Designing a nanobody against DndE

The surface that this nanobody covers is an exposed strand of the target, together with a tryptophan and a lysine from nearby helices. The target is the DNA sulfur modification protein DndE from Candidatus Thiosymbion oneisti. All structures and outcomes here are a model's predictions, and none has been checked by experiment.

Target sequence: MKPPVDHIRISSKGKETLIKLKKRTGIAHWNQLCRLALCRSLHLATKPTLPGPLDTAIEIDWKTFAGQYDSIFSALLLIRASRDGVRVDSPEELTSYVRAHLERGISTLNSIKALGDVVVQQVRI

Starting nanobody: QVQLQESGGGLVQAGSSLRLACAATGSEEFVLDAGWYRQAPGKQRGMVAIINSNGRINYADSVKGRFTISRDNAKNTVYLQMNSLKPEDTATYYCHAYLLAREDNIRIFDPYWGQGTQVTVSS

Predicted complex (target, then binder):
Amino acid sequence: MKPPVDHIRISSKGKETLIKLKKRTGIAHWNQLCRLALCRSLHLATKPTLPGPLDTAIEIDWKTFAGQYDSIFSALLLIRASRDGVRVDSPEELTSYVRAHLERGISTLNSIKALGDVVVQQVRI
Amino acid sequence: QVQLQESGGGLVQAGSSLRLACAATGSEEFVLDAGWYRQAPGKQRGMVAIINSNGRINYADSVKGRFTISRDNAKNTVYLQMNSLKPEDTATYYCHAYLLAREDNIRIFDPYWGQGTQVTVSS
């Protein structure tokens, strides 16, 4: 299955939050935290929205981001984008949509008080 | 590993010119905003001039028409040409830039500050 984006991109604000998450969880790898962030955002029923124009402080190619979850993340994002009214044949709309999921997911992970205990165990889709 | 080094400061008479340079080492390019800030004694650090990766330039009102920021991407260097210097331009000038760094296969864009270079303009 074709990936929805060539790269994922995280804002400066998202990067700062990921740095805090690395300390709280002991997870050393950016891509692993970004995978958890995507899963948390996909768990929410609402369409994510971007708060405004975003800079880029982290850039990860899709293959490095997704790893062994390439097919399942691609399928989940495309199915959910279609459900949320995003045109899956528009690279610009898909890029904004994936960015919105990641930024929301990072913020959602940071708000979980017991994250260090839960996140270390496993990521579930 | 990645550092910013400033040069070109000094003591000059009012009306003179100086050219500051800020060279990045250990980085492939300036990737976001790069620029110059200054701090006079008893004041907060303030923006002087910024050039982004797309070439858009912003100046503080106090320096418009007198200062020119430029960038040489081949040398990873940002310049500040300061003309018609006034005593109120006296400050420590700091370079700031977002530079590309890598961690494994992941591109990280980090902010850096130089150590600062003193510019003193006498009457």

Residues are numbered sequentially along each chain, without an antibody numbering scheme. The starting nanobody meets the target through CDR3. Its R107 and F109 form backbone hydrogen bonds with target E59 and A57, as neighboring strands do in a sheet. Binder I106 and I108 lie against target W30, binder E103 hydrogen-bonds to that tryptophan, and binder D110 forms a salt bridge with target K15.

Each mutant is built on and compared with the current lead, the best design so far. Swaps are always in the nanobody, and the residues they touch are always the target's.

The first mutant carries A34M, R102I, D104N and I106V. A34 and R102 have no steady contact, D104 grazes H29, and I106 rests against W30, N31 and I60. Predicted affinity rises, and this becomes the current lead. N104 hydrogen-bonds to H29, the smaller V106 keeps W30 and I60, and binder Y98 gains a hydrogen bond to the T56 backbone. The new polar contacts may explain the gain, though no swap is isolated.

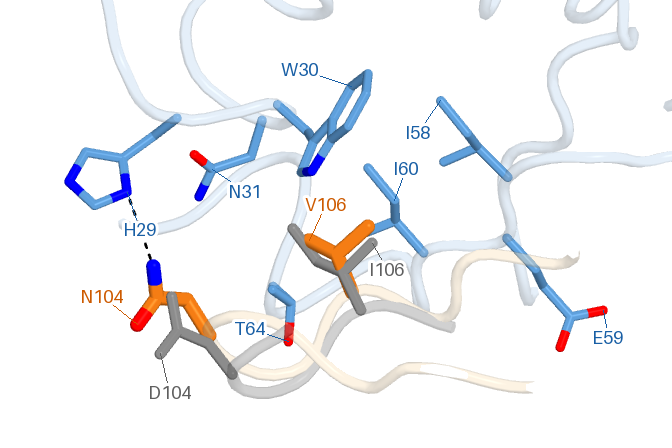
I106V and D104N near target H29, W30 and I60, with old side chains gray, new ones orange and target residues blue. In every panel, a dashed line is a polar contact in that particular model; a bond that most other predictions lack is treated as absent in the text.

Next come Y98L, E103V, N104L and V106L. Y98, E103 and N104 hydrogen-bond to T56, W30 and H29 respectively, while V106 sits against W30 and I60. The calculation strongly disfavors the mutant. It cannot be placed reliably on the target, so its contacts are unknown. A likely cause is that leucine and valine side chains cannot form the hydrogen bonds of those they replace.

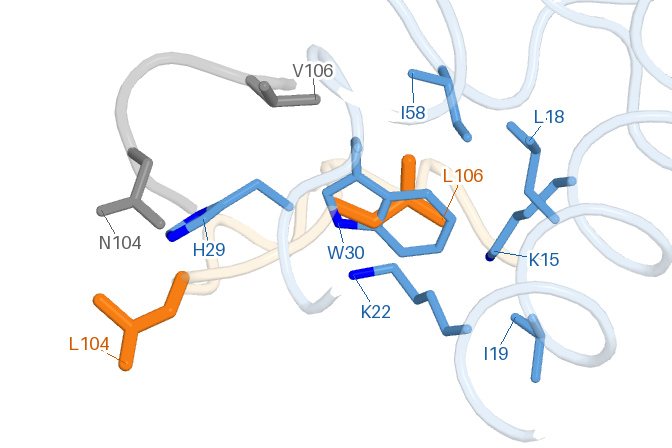
V106L and N104L, overlaid on the earlier design's pose, near target H29, W30 and I58.

Another mutant combines Y98S, V106L, R107Y and I108W. Y98 bonds to T56, V106 touches W30 and I60, R107 forms a salt bridge with E59, and I108 now lies against K15 and W30. This one comes out far behind in the prediction, with no dependable binding geometry. Tyrosine lacks the charge that pairs with E59, and tryptophan may be too bulky beside W30.

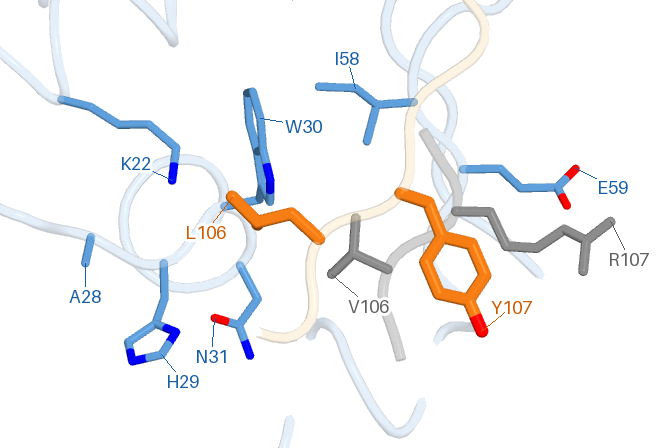
R107Y and V106L, overlaid on the earlier design's pose, near target W30, I58 and E59.

Now consider E29Y, D33K, L100M and I108L. Of the old residues only I108 reaches the target, at K15 and W30. The mutant is favored by the calculation, and all four swaps are kept. L108 contacts W30 and I58, while the others stay off the interface. Leucine branches farther from the backbone than isoleucine and may fit better here, but the loss of negative charge from CDR1 could also contribute.

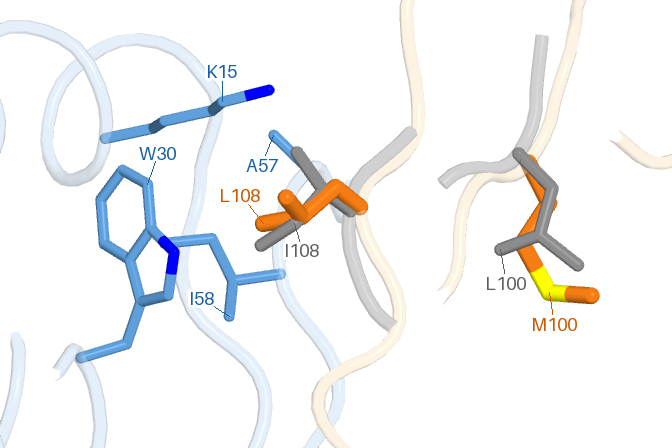
I108L and L100M with target K15, W30, A57 and I58.

N105L, L108N and F109T all fall in CDR3. N105 brushes I60 and T64, L108 nestles against W30 and I58, and F109 covers T56 and A57. Predicted affinity falls steeply, and the model settles on no clear complex. A polar amide at 108 and a small side chain at 109 probably give up too much nonpolar packing.

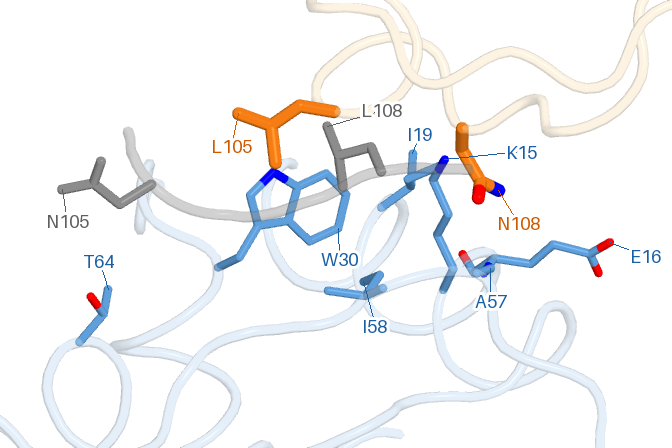
N105L and L108N, overlaid on the earlier design's pose, near target W30, I58 and T64.

The following mutant has F30K, A101T and N105R. Binder F30 and A101 have no steady partner, and N105 lightly touches I60 and T64. It comes out ahead in the prediction and takes over as the current lead. R105 only skims D61 and T64, and the other two make no steady contact. Added positive charge near the acidic strand may help, but the contacts do not establish this.

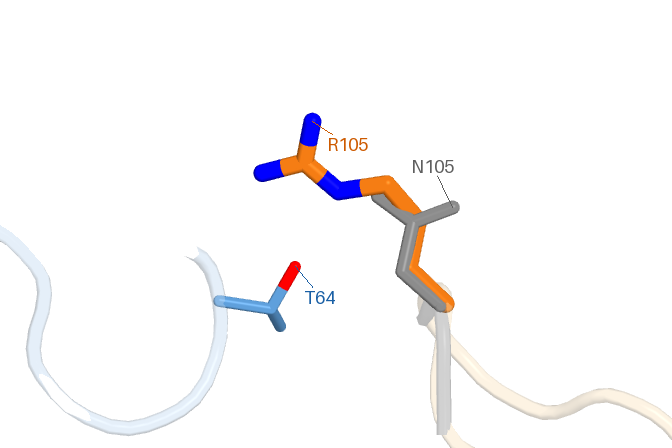
N105R beside target T64.

E28I in CDR1 and N58K in CDR2 replace nanobody residues that are not in steady contact with the target. The calculation favors the pair, and both are carried forward. Neither new residue engages the target, so contacts do not explain the gain. The nanobody has once more become more positive, which suggests a possible longer-range electrostatic effect.

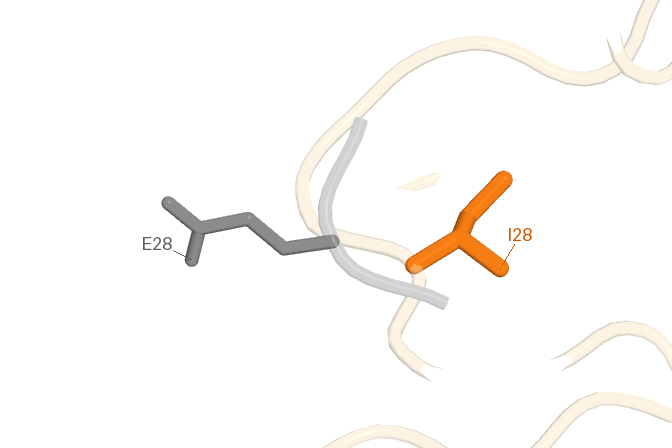
E28I, with no target residue close enough to draw.

N54G and R56N in CDR2 are tried with L99I in CDR3, all at positions off the interface. Predicted affinity is about unchanged, and the current lead stays. The new residues also lack contacts. Removing an arginine has no clear cost in this combination, so net charge is at best a partial guide.

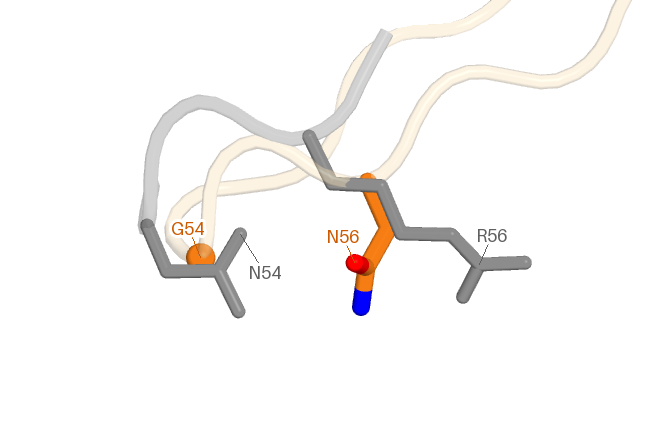
N54G and R56N, with no target residue close enough to draw.

N54G is then paired with Y98H. N54 has no contact, and Y98 by now only grazes T56. The mutant comes out roughly level and is not kept. Neither G54 nor H98 holds a contact, which suggests that the light touch on T56 is worth little.

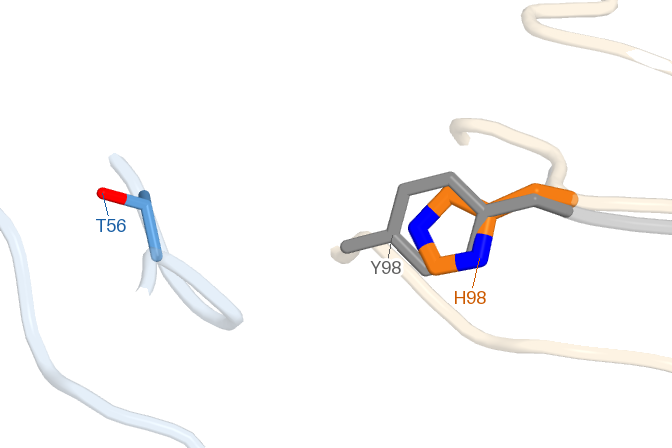
Y98H beside target T56.

Take Y98L, E103Y and D110S. Y98 skims T56, E103 hydrogen-bonds to W30, and D110 pairs its charge with K15. The calculation disfavors this set. L98 leaves T56, Y103 hardly reaches W30, and S110 holds K15 by a hydrogen bond alone. The lost carboxylates are the likely cost, since they suit the tryptophan's ring NH and the lysine's positive charge.

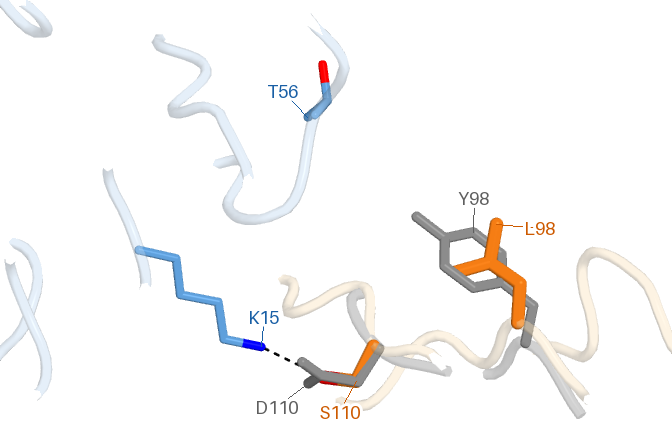
D110S and Y98L with target K15 and T56.

N104Y, V106P, R107Y and L108T alter the middle of the binding loop. N104 bonds to H29, R107 pairs with E59, and V106 and L108 lie between W30 and the strand's isoleucines. Predicted affinity drops sharply, and no trustworthy placement emerges. Proline may distort the backbone next to the strand pairing, while the other swaps remove a charge and change the fit around H29 and W30.

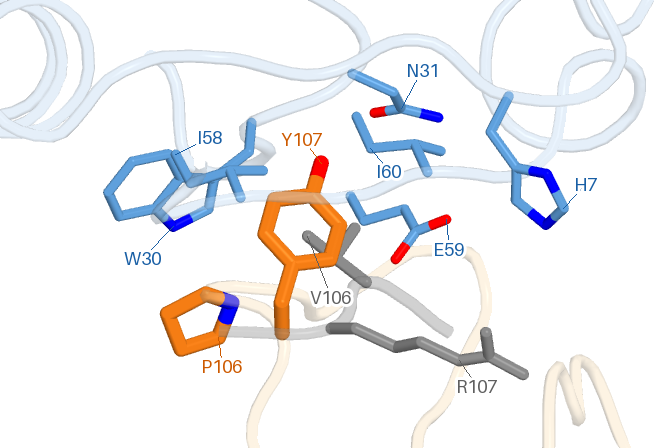
R107Y and V106P near target W30, E59 and I60.

L32D, N104D and P111D introduce three aspartates. L32 and P111 have no steady contact, and N104 hydrogen-bonds to H29. The mutant lands far behind in the prediction. Yet D104 keeps that bond, the other aspartates stay off the target, and binder F109 gains a backbone hydrogen bond to K15. The contacts do not account for the loss. Extra negative charge or poorer support for the loops might.

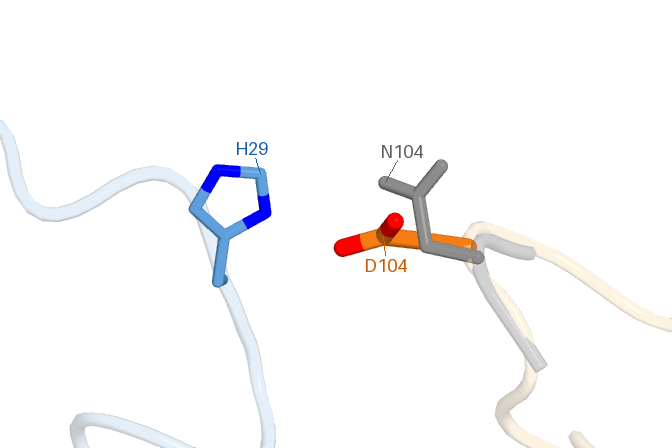
N104D beside target H29.

The next set is Y98K, R107Y, L108D and D110E. Y98 brushes T56, L108 touches W30 and I58, and R107 and D110 form salt bridges with E59 and K15. It is heavily disfavored by the calculation, which leaves the nanobody's position uncertain. Plausibly, aspartate at 108 is costly to bury against nonpolar neighbors, and losing the arginine adds to the penalty.

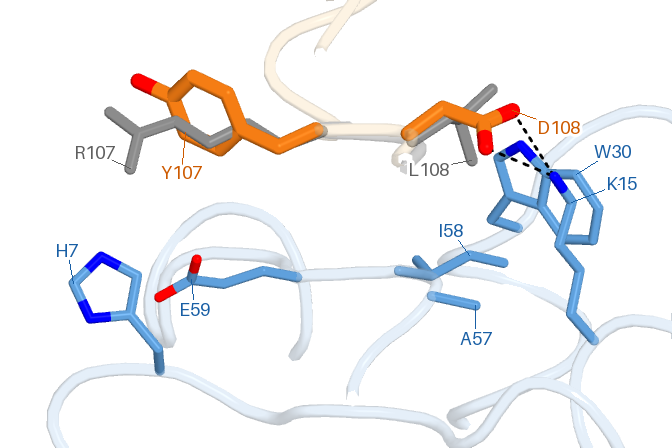
R107Y and L108D near target K15, W30, I58 and E59.

With Y98F, L108I and F109T, the contacts in question are Y98 lightly on T56, L108 on W30 and I58, and F109 on T56 and A57. Predicted affinity falls. T109 keeps its packing and backbone bond with A57 and adds a backbone bond to K15, but neither it nor F98 touches T56. I108 trades I58 for K15, and binder E103 loses its bond to W30. New contacts from binder M100 to E59 and binder R107 to H7 apparently do not make up for these losses.

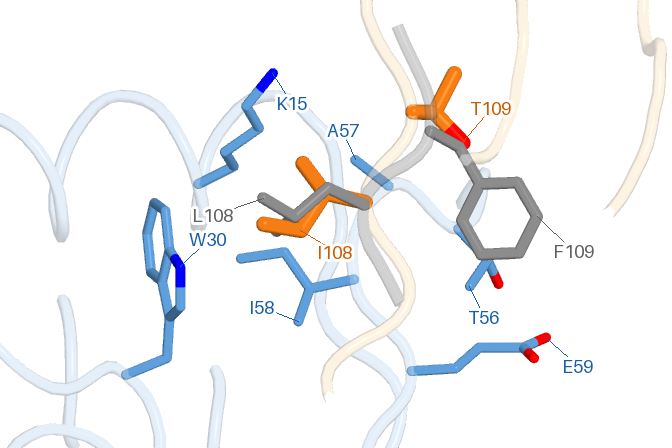
F109T and L108I with target K15, W30, T56, A57 and I58.

V31I in CDR1 is combined with N54G, and neither old residue has a steady partner. The prediction scarcely moves, so the current lead is retained. The new residues remain clear of the target, where a modest change of size seems to matter little.

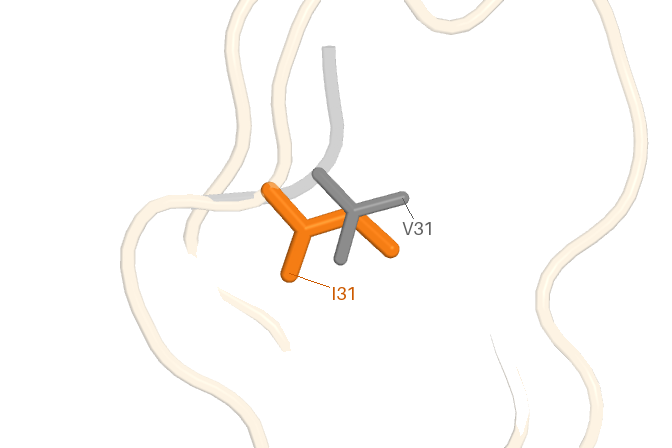
V31I, with no target residue close enough to draw.

N104H, V106A and L108E replace the residue bonded to H29, the one against W30 and I60, and the one against W30 and I58. The mutant comes out far behind in the prediction. H104 rests on H29 without a hydrogen bond, and A106 reaches only I60. E108 forms a salt bridge with K15 and both touches and hydrogen-bonds to W30, but leaves I58. Binder E103 loses its own bond to W30, while binder R105 settles against T64. The new contacts seem a poor exchange for nonpolar packing and the earlier hydrogen bonds.

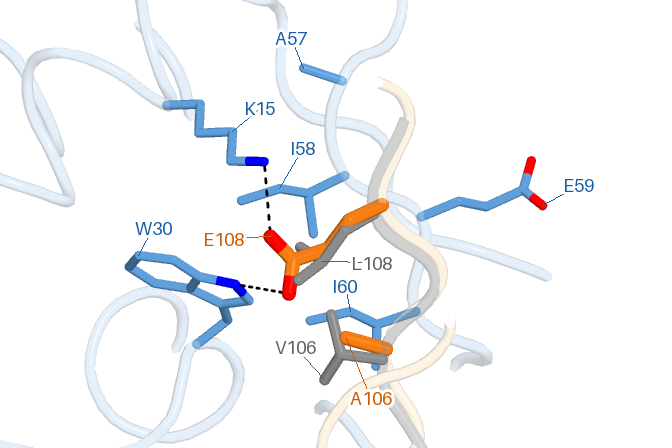
L108E and V106A with target K15, W30, I58 and I60.

E103P, R107W, F109L and D110G act on the hydrogen bond to W30, the salt bridge with E59, the cover over T56 and A57, and the salt bridge with K15. The fall in predicted affinity is large, and the model offers no reliable complex. Losing these charged side chains together is a likely cause, and proline and glycine may also reshape the loop.

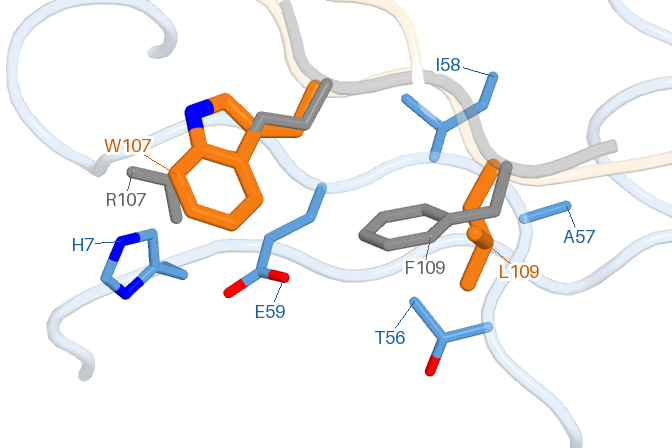
F109L and R107W near target T56, A57 and E59.

N54G and L99I are also tried as a pair, again replacing residues with no steady contact. The calculation finds little to choose between this mutant and the current lead, which stays. Neither new residue meets the target, consistent with both positions tolerating these swaps.

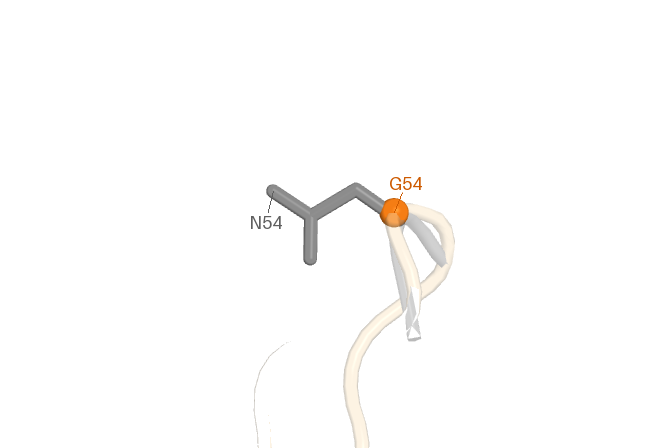
N54G, with no target residue close enough to draw.

The best design overall is therefore the one completed by E28I and N58K. It also carries E29Y, F30K, D33K, A34M, L100M, A101T, R102I, D104N, N105R, I106V and I108L. It comes out far ahead of the starting nanobody in the prediction, and its interface is modelled with confidence.

Final sequence: QVQLQESGGGLVQAGSSLRLACAATGSIYKVLKMGWYRQAPGKQRGMVAIINSNGRIKYADSVKGRFTISRDNAKNTVYLQMNSLKPEDTATYYCHAYLMTIENRVRLFDPYWGQGTQVTVSS

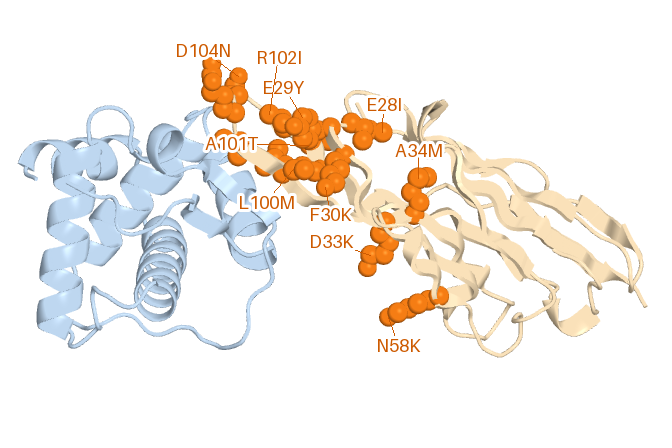
The whole final complex, with the target pale blue, the nanobody pale orange and side chains that differ from the start as orange spheres.

Against this surface of DndE, the predictions favor a CDR3 that pairs with the exposed strand through the backbone of binder positions 107 and 109. They favor arginine at 107 for target E59, and phenylalanine at 109 to cover target T56 and A57. Medium-sized aliphatic side chains, valine at 106 and leucine at 108, suit the patch formed by target W30, I58 and I60. Around this core, the preferred polar partners are glutamate at 103 for target W30, asparagine at 104 for target H29 and aspartate at 110 for target K15. Away from the interface, a more positive charge tends to accompany predicted gains, for reasons the contacts do not show.

The predictions argue against polar, charged or very bulky residues at 108, a small residue at 109, aromatic replacements for R107, and stripping the polar partners from the loop. Since every mutant combines swaps, these preferences are firmer as a pattern than at any single position.